# Mutating a minibinder against RimI

The target is the ribosomal protein S18 acetylase RimI from Nannocystis.

Target sequence: MLIRPYTPADREACLALLRSNIPEHFSSGEEPDFARYLDSLPGPYFVVEDGGRIVAGGGIAAEPDGITATLCWGIVDAARQRTGIGTQLLAHRLDAFLPANPQIRQLQTNTSQKVQGFYAKHGFVVVEVRPRAFGPDLDHVRMIRQLSPPASAP

Starting binder sequence: MSEIKAGEEVTPENVKRFLKRLRRVALIRMGQPSKGTGEHLIREELEEQIEILGDEERVRRFKELVRELAEEENDDFSKKVLKVLDEL

Modelled complex:
């Protein structure tokens, strides 16, 4: 199992990964949005390859405020969920992004009540809930994890 | 977080900056569990800016400029902005 940067050659495999999670976690209306994201990445995106197949992907990007980094388009193949891939991918995204972006003070995710438990285990806390904002059974749950400040600069 | 502060004049320039920021935020934040209603994100950002402006005349000016700039740009993102704006 290998975690590596996304390249354009992965595009169709990543779209197929999204489709494997429709309708459980995404809707078909989101496929054009993901395609646009992949075609104009606002930050790094990583893929998890196992046996020549893409089984997960996820990104991270700095918000316009310059101090918040938001987790983007985290998708695990439905058959590989609950196998620790999500945790490994999260760690990889942070390890790759944060050293290169020392100005970031906090992490953000926009998730649902169904997934918030995963982020809570990784030090995220709920800061806002909008009931049913994503659909009849899907709340918008915004979560933040504060980071330690960097050492003082001379 | 807003591009236009409470005491700041509403101008084409700061509305352009607001829309540029909104476009980047949309790229970053879309892909959360949803039913394809990324418009809620656009609504959140528009409503936040409107609340900060507060004054009815400033809000009217802001909406006019957003509409003009979105109509001029006329891409898929701008069409979503116009749709949401019509609902406010």

All structures and binding effects described here are computational predictions, not laboratory measurements.

## Candidate 1: I28W

I28W puts a bulky aromatic ring into helix 1 of the binder, and computed binding goes down. Neither version has a reliably predicted position on RimI, so no contact can explain the drop. The starting design remains the incumbent, the best design so far and the basis for the next candidate.

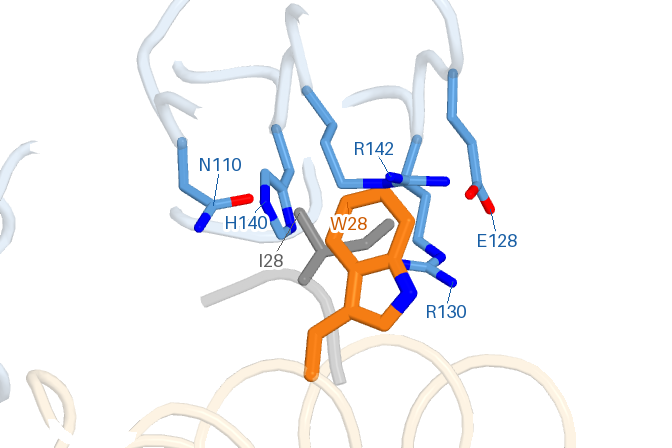
I28W, with the old binder laid onto the new pose, shows the old side chain in gray, the new one in orange, and target residues including Asn110, Arg130 and His140 in blue. Each close-up shows one of several predicted models, with close polar atoms joined by dashes; the discussion ignores those that don't recur across predictions.

## Candidate 2: I28L

The milder I28L scores below the incumbent. Leucine keeps the size and hydrophobicity of isoleucine while moving the branch point, but the placement is too uncertain to say why that matters.

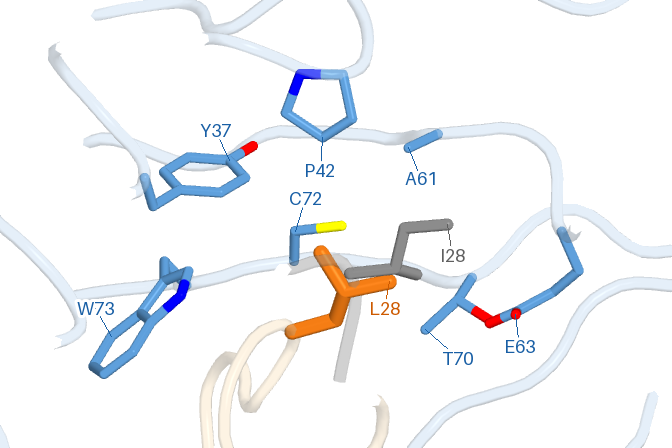
I28L is shown with target Tyr37, Pro42, Thr70 and Trp73.

## Candidate 3: S34T

S34T, in the binder loop after helix 1, leaves computed binding about the same. Threonine retains the hydroxyl and adds a methyl group. No dependable pose emerges, and serine stays.

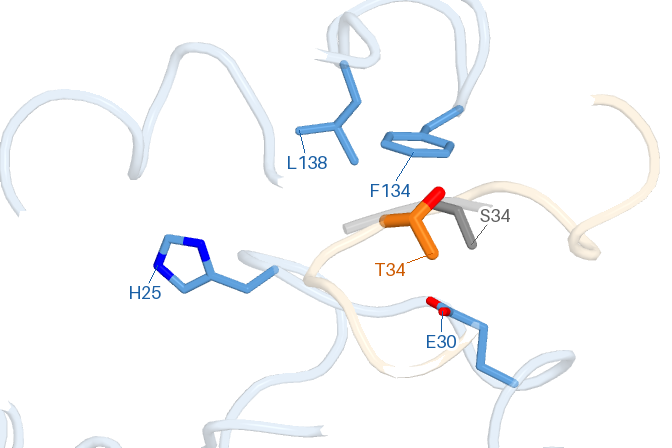
S34T appears with target His25, Glu30, Phe134 and Leu138.

## Candidate 4: I28S

With I28S, computed binding goes down. A small polar group replaces a hydrophobic one in helix 1, again without interpretable contacts. Isoleucine has now outscored larger, equal-sized and smaller replacements.

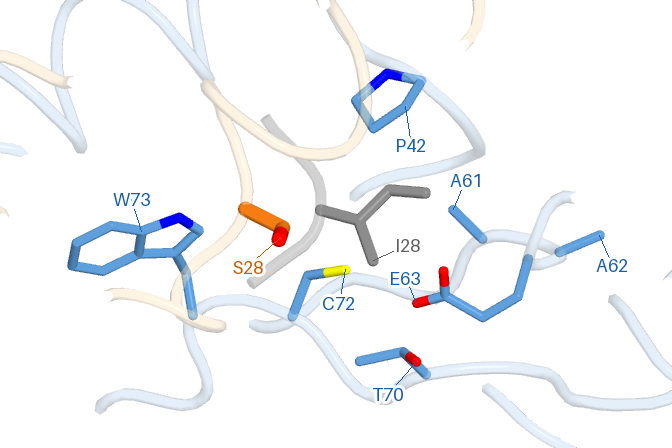
I28S is drawn with target Pro42, Ala61, Glu63 and Thr70.

## Candidate 5: R24F, L27M and K80R

R24F and L27M in helix 1, together with K80R in helix 4, score below the incumbent. The first trades a positive charge for an aromatic ring, while the others are conservative. The complex remains unsettled, and no single mutation can be blamed.

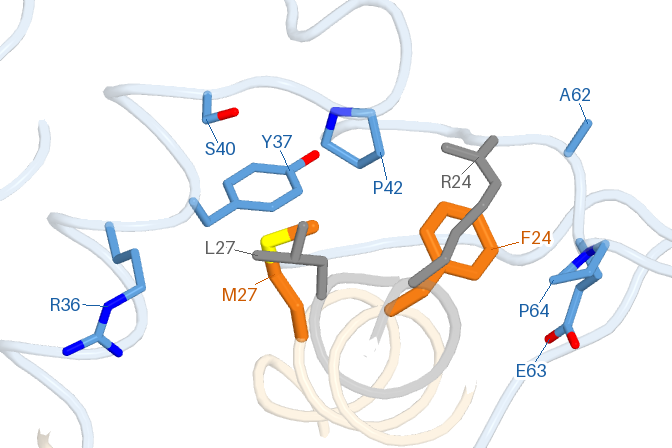
R24F and L27M are shown with target Arg36, Tyr37, Pro42 and Pro64.

## Candidate 6: R29P

Computed binding goes down with R29P, at the end of helix 1. Proline removes a positive charge and the backbone NH used in helical hydrogen bonding. Either loss could matter, but there is no trustworthy pose to consult.

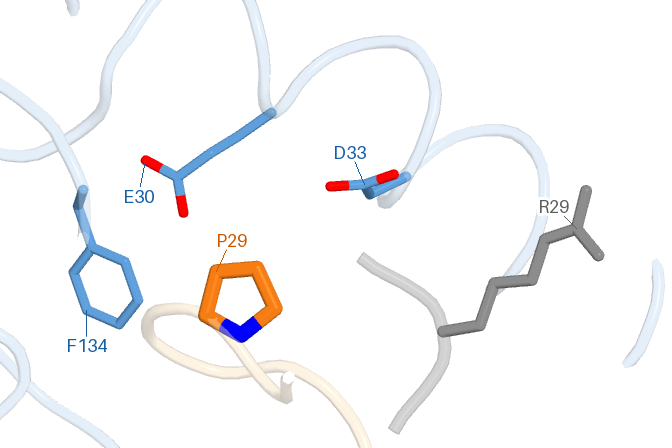
R29P appears with target Glu30, Asp33 and Phe134, with the old binder overlaid on the new pose.

## Candidate 7: R24K, L27Y and K35T

This candidate combines R24K and L27Y in helix 1 with K35T in the loop, and it scores below the incumbent. The helix gains an aromatic ring and the loop loses a charge. Docking stays uncertain, leaving the cause open.

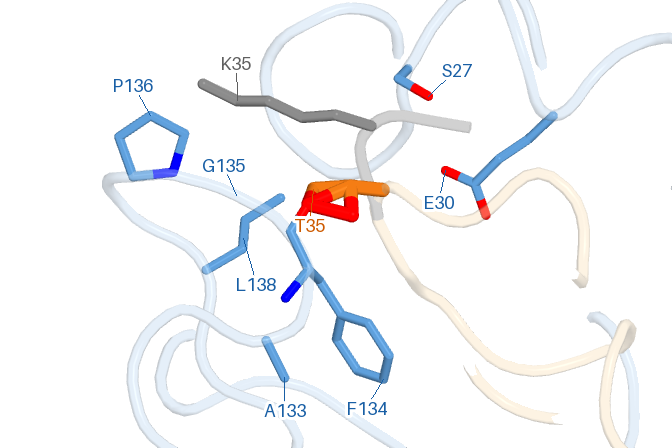
K35T is drawn with target Ser27, Glu30, Phe134 and Leu138.

## Candidate 8: V25P, I28E and R29Y

V25P, I28E and R29Y, all in helix 1, together send computed binding down. A proline within the helix may distort it, but that effect is not isolated and the contacts are unreliable. The starting design is still the incumbent.

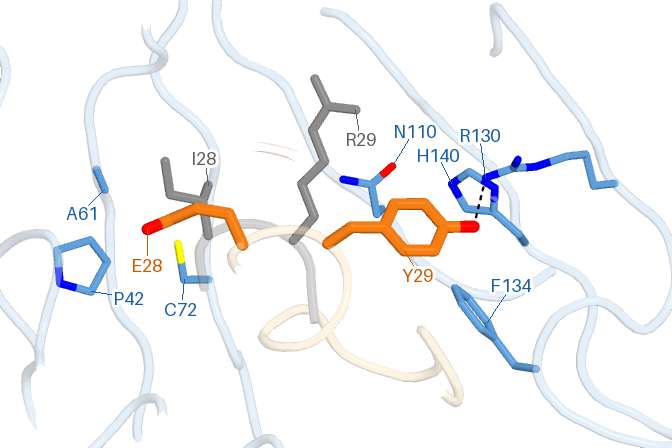
I28E and R29Y are shown with target Pro42, Ala61, Asn110 and Phe134.

## Candidate 9: P33G, G38A and L41F

With P33G in the loop and G38A and L41F in helix 2, computed binding goes up sharply. The binder now takes a well-defined position. Its Phe41 rests against target Asn110 and Phe134, its Gly33 grazes target His25, Phe26, Ser112 and Val115, and its Ala38 just reaches target Asp33.

Glycine may free a loop that proline constrained, alanine may steady the helix, and phenylalanine offers a broad surface to an aromatic neighbor. These are inferences, and the credit belongs to the set. All three mutations carry forward in the new incumbent.

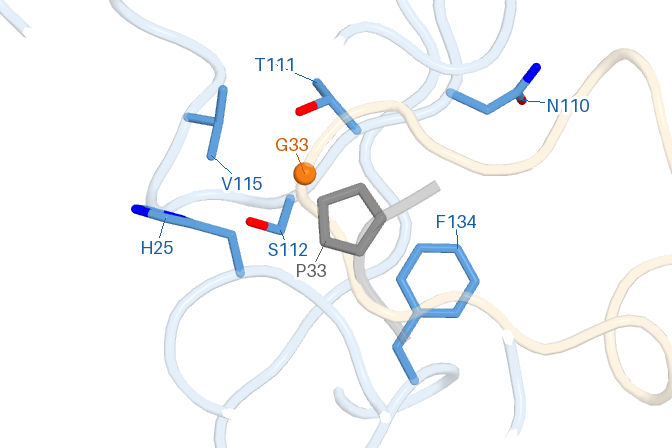
P33G appears with target His25, Ser112, Val115 and Phe134.

## Candidate 10: Q32F

The loop mutation Q32F scores below the new incumbent. Binder Gln32 hydrogen-bonds to target Thr109, Tyr119 and the backbone of Leu71, while its own backbone bonds to target Thr111. Phenylalanine makes none of these bonds and lies against target His25, Thr111, Val115 and Phe134. The backbone bond from binder Gly31 to target Gly74 also disappears.

The ring's packing probably cannot repay the loss of this polar network, and glutamine stays.

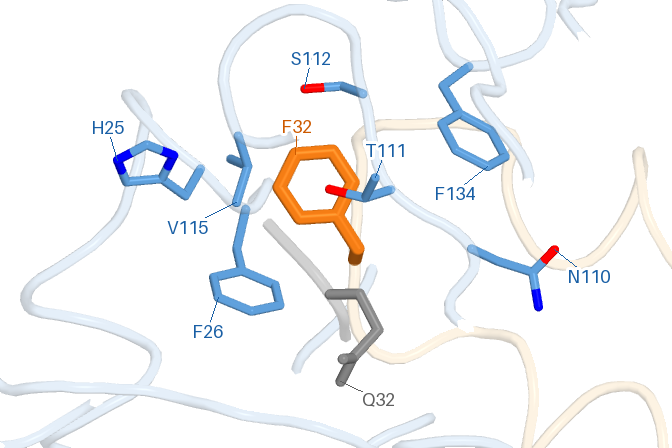
Q32F is shown with target His25, Thr111, Val115 and Phe134.

## Candidate 11: S34T

Tried on the current incumbent, S34T again makes no real difference to computed binding. Serine and threonine both sit against target Thr111 and Phe134, so the extra methyl finds no new partner. Elsewhere, binder Lys35 gains contact with target Glu24, while binder Ile28 loses contact with target Thr70. The mutation is not kept.

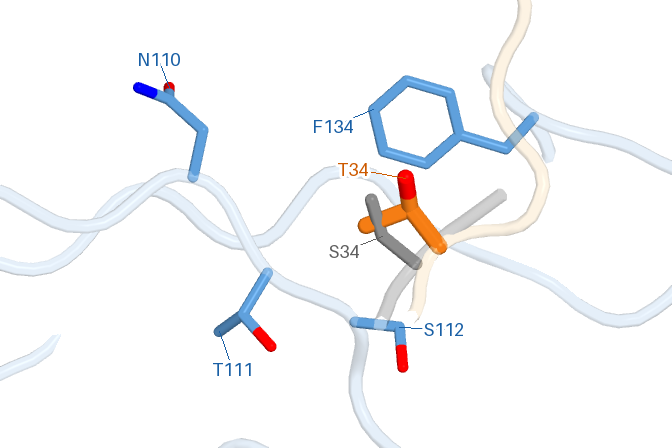
S34T is drawn with target Asn110, Thr111, Ser112 and Phe134.

## Candidate 12: K35H

K35H, one step further along the loop, scores about level with the incumbent. Both residues hydrogen-bond to the backbone of target Pro23 and lean on target His25, Phe26 and Leu138. Histidine adds hydrogen bonds to target Ser27 and the Glu24 backbone, but binder Asp76 now lies near the similarly charged target Asp33.

That repulsion may offset the new bonds, or the bonds may be worth little in competition with water. Lysine stays.

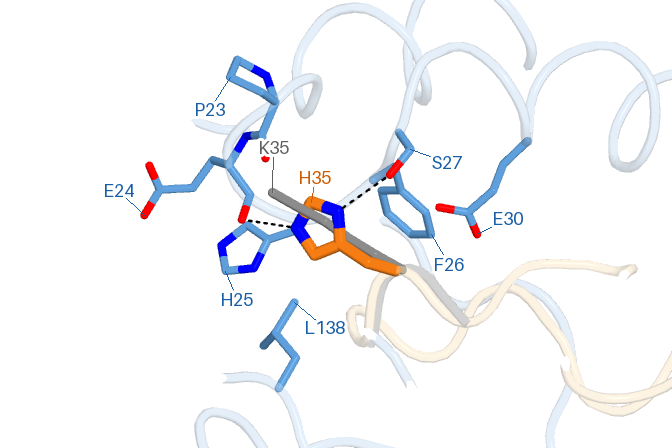
K35H appears with target Pro23, Glu24, His25, Phe26 and Ser27.

## Candidate 13: H40N

Computed binding goes down steeply with H40N in helix 2. In the incumbent, His40 fits against target Ala133, Phe134 and His140, and hydrogen-bonds to the last of these. With asparagine, the binder can no longer be placed reliably.

Asparagine can form hydrogen bonds too, so the result suggests that the reach or flat surface of the histidine ring matters. Histidine is retained.

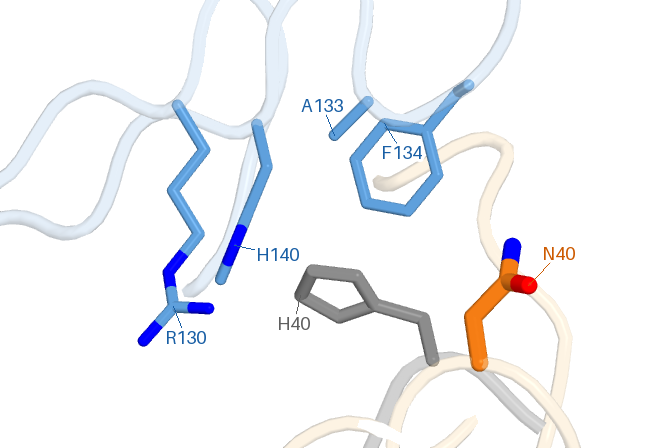
H40N is shown with target Arg130, Ala133, Phe134 and His140.

## Candidate 14: S34G

S34G removes a side chain from the loop and scores above the incumbent. Where serine presses on target Thr111 and Phe134, glycine only brushes target Ser27, Glu30, Phe134 and Leu138.

The surrounding contacts rearrange. The backbones of binder Gly31 and Gln32 gain hydrogen bonds to target Glu30, and binder Arg23 meets target Arg36. Binder Met30, Gly31 and Gln32 give up bonds to the target backbone at Trp73, Gly74 and Leu71, respectively.

Since threonine changes little here, the benefit plausibly comes from backbone shapes that glycine adopts more easily than either serine or threonine. S34G joins the incumbent.

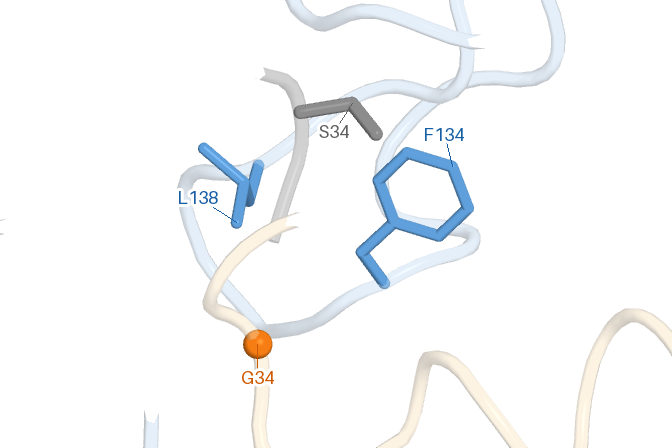
S34G is drawn with target Phe134 and Leu138, with the old binder superimposed on the new pose.

## Candidate 15: Q32F

In the rearranged loop, Q32F again brings computed binding down. Phenylalanine keeps the backbone hydrogen bond to target Glu30 and the packing against target Asn110 and Phe134, and it adds contact with Thr111. However, it loses glutamine's hydrogen bond to the Asn110 backbone.

Elsewhere, a backbone bond forms between binder Gly33 and target His25 as another breaks between binder Gly36 and target Phe134. Binder Glu44 meets target Arg130, while binder Arg29 leaves target Asn110. Despite these mixed changes, both Q32F candidates suggest that glutamine's amide is worth more than a ring. The incumbent stands.

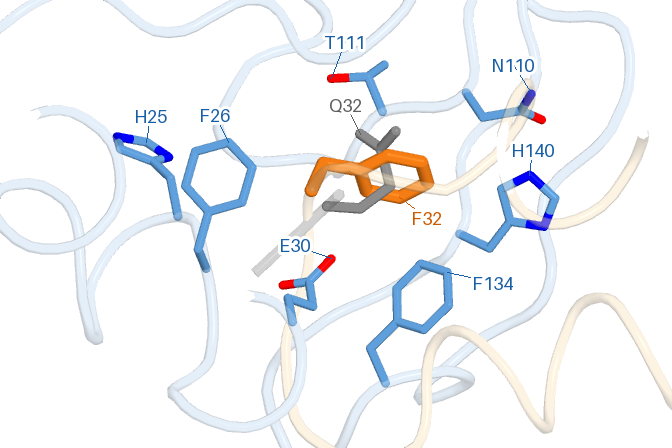
Q32F appears with target Glu30, Asn110, Thr111 and Phe134.

## Candidate 16: M30P

With M30P, at the start of the loop, computed binding goes up. Proline touches target Asp33 and Trp73 just as methionine does, so its own partners do not explain the gain.

The binder shifts, however. Its Arg24 trades packing against target Pro42 for Pro64, and its Leu27 settles against target Tyr37 and Pro42. Binder Arg23 moves away from target Arg36, giving up a contact but separating like charges. Proline may fix the turn out of helix 1 in a way that seats the helix better. M30P is kept.

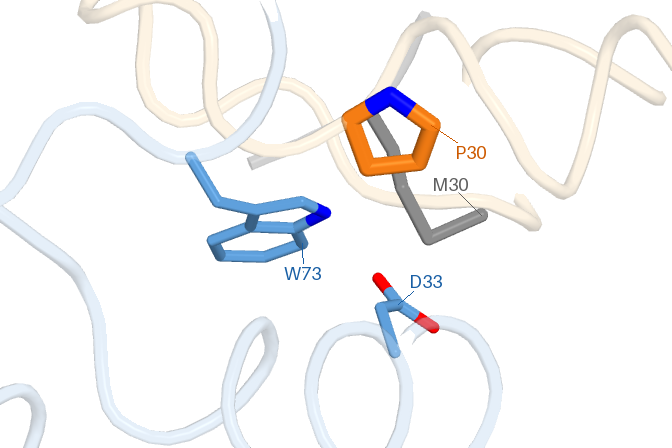
M30P is shown with target Asp33 and Trp73.

## The resulting design

The best design carries M30P, P33G, S34G, G38A and L41F. It scores far above the start, and its interface is predicted with confidence.

Final binder sequence: MSEIKAGEEVTPENVKRFLKRLRRVALIRPGQGGKGTAEHFIREELEEQIEILGDEERVRRFKELVRELAEEENDDFSKKVLKVLDEL

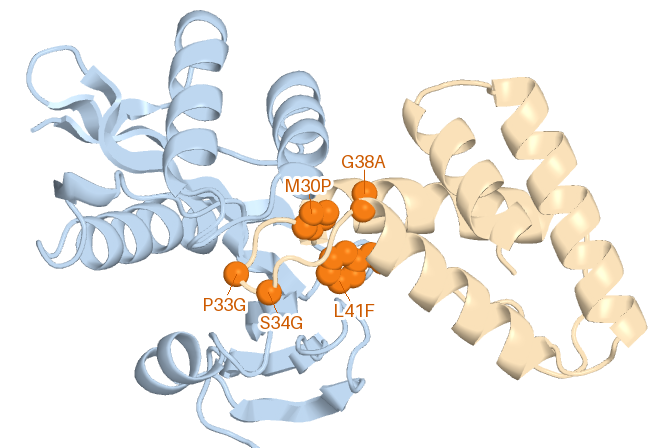
The whole final complex shows the target in pale blue and the binder in pale orange, with side chains that differ from the start as orange spheres.

## What RimI wants from a binder

In the loop, the predictions favor proline at position 30, glycine at 34 and a polar glutamine at 32. In the final model, binder Gln32 hydrogen-bonds to target Thr70 and Thr109 and to the backbones of Leu71 and Asn110. Position 35 accepts lysine or histidine beside target His25 and Phe26.

In helix 2, they favor rings next to target Phe134, supplied by binder His40 and Phe41, although Phe41 is supported only in combination with Gly33 and Ala38. In helix 1, the modelled interface places hydrophobic Leu27 and Ile28 around target Pro42, while binder Arg24 hydrogen-bonds to the nearby target backbone.

Complementary charges complete the model. Binder Arg29 pairs with target Glu63, binder Glu44 and Glu48 with target Arg130, and binder Asp76 with target Arg36, though no candidate isolates the value of these salt bridges.

The predictions argue against asparagine at binder position 40 and phenylalanine at 32. They also disfavor tryptophan, leucine or serine at 28 and proline at 29, but that evidence is weaker because it comes from designs with no settled position on the target.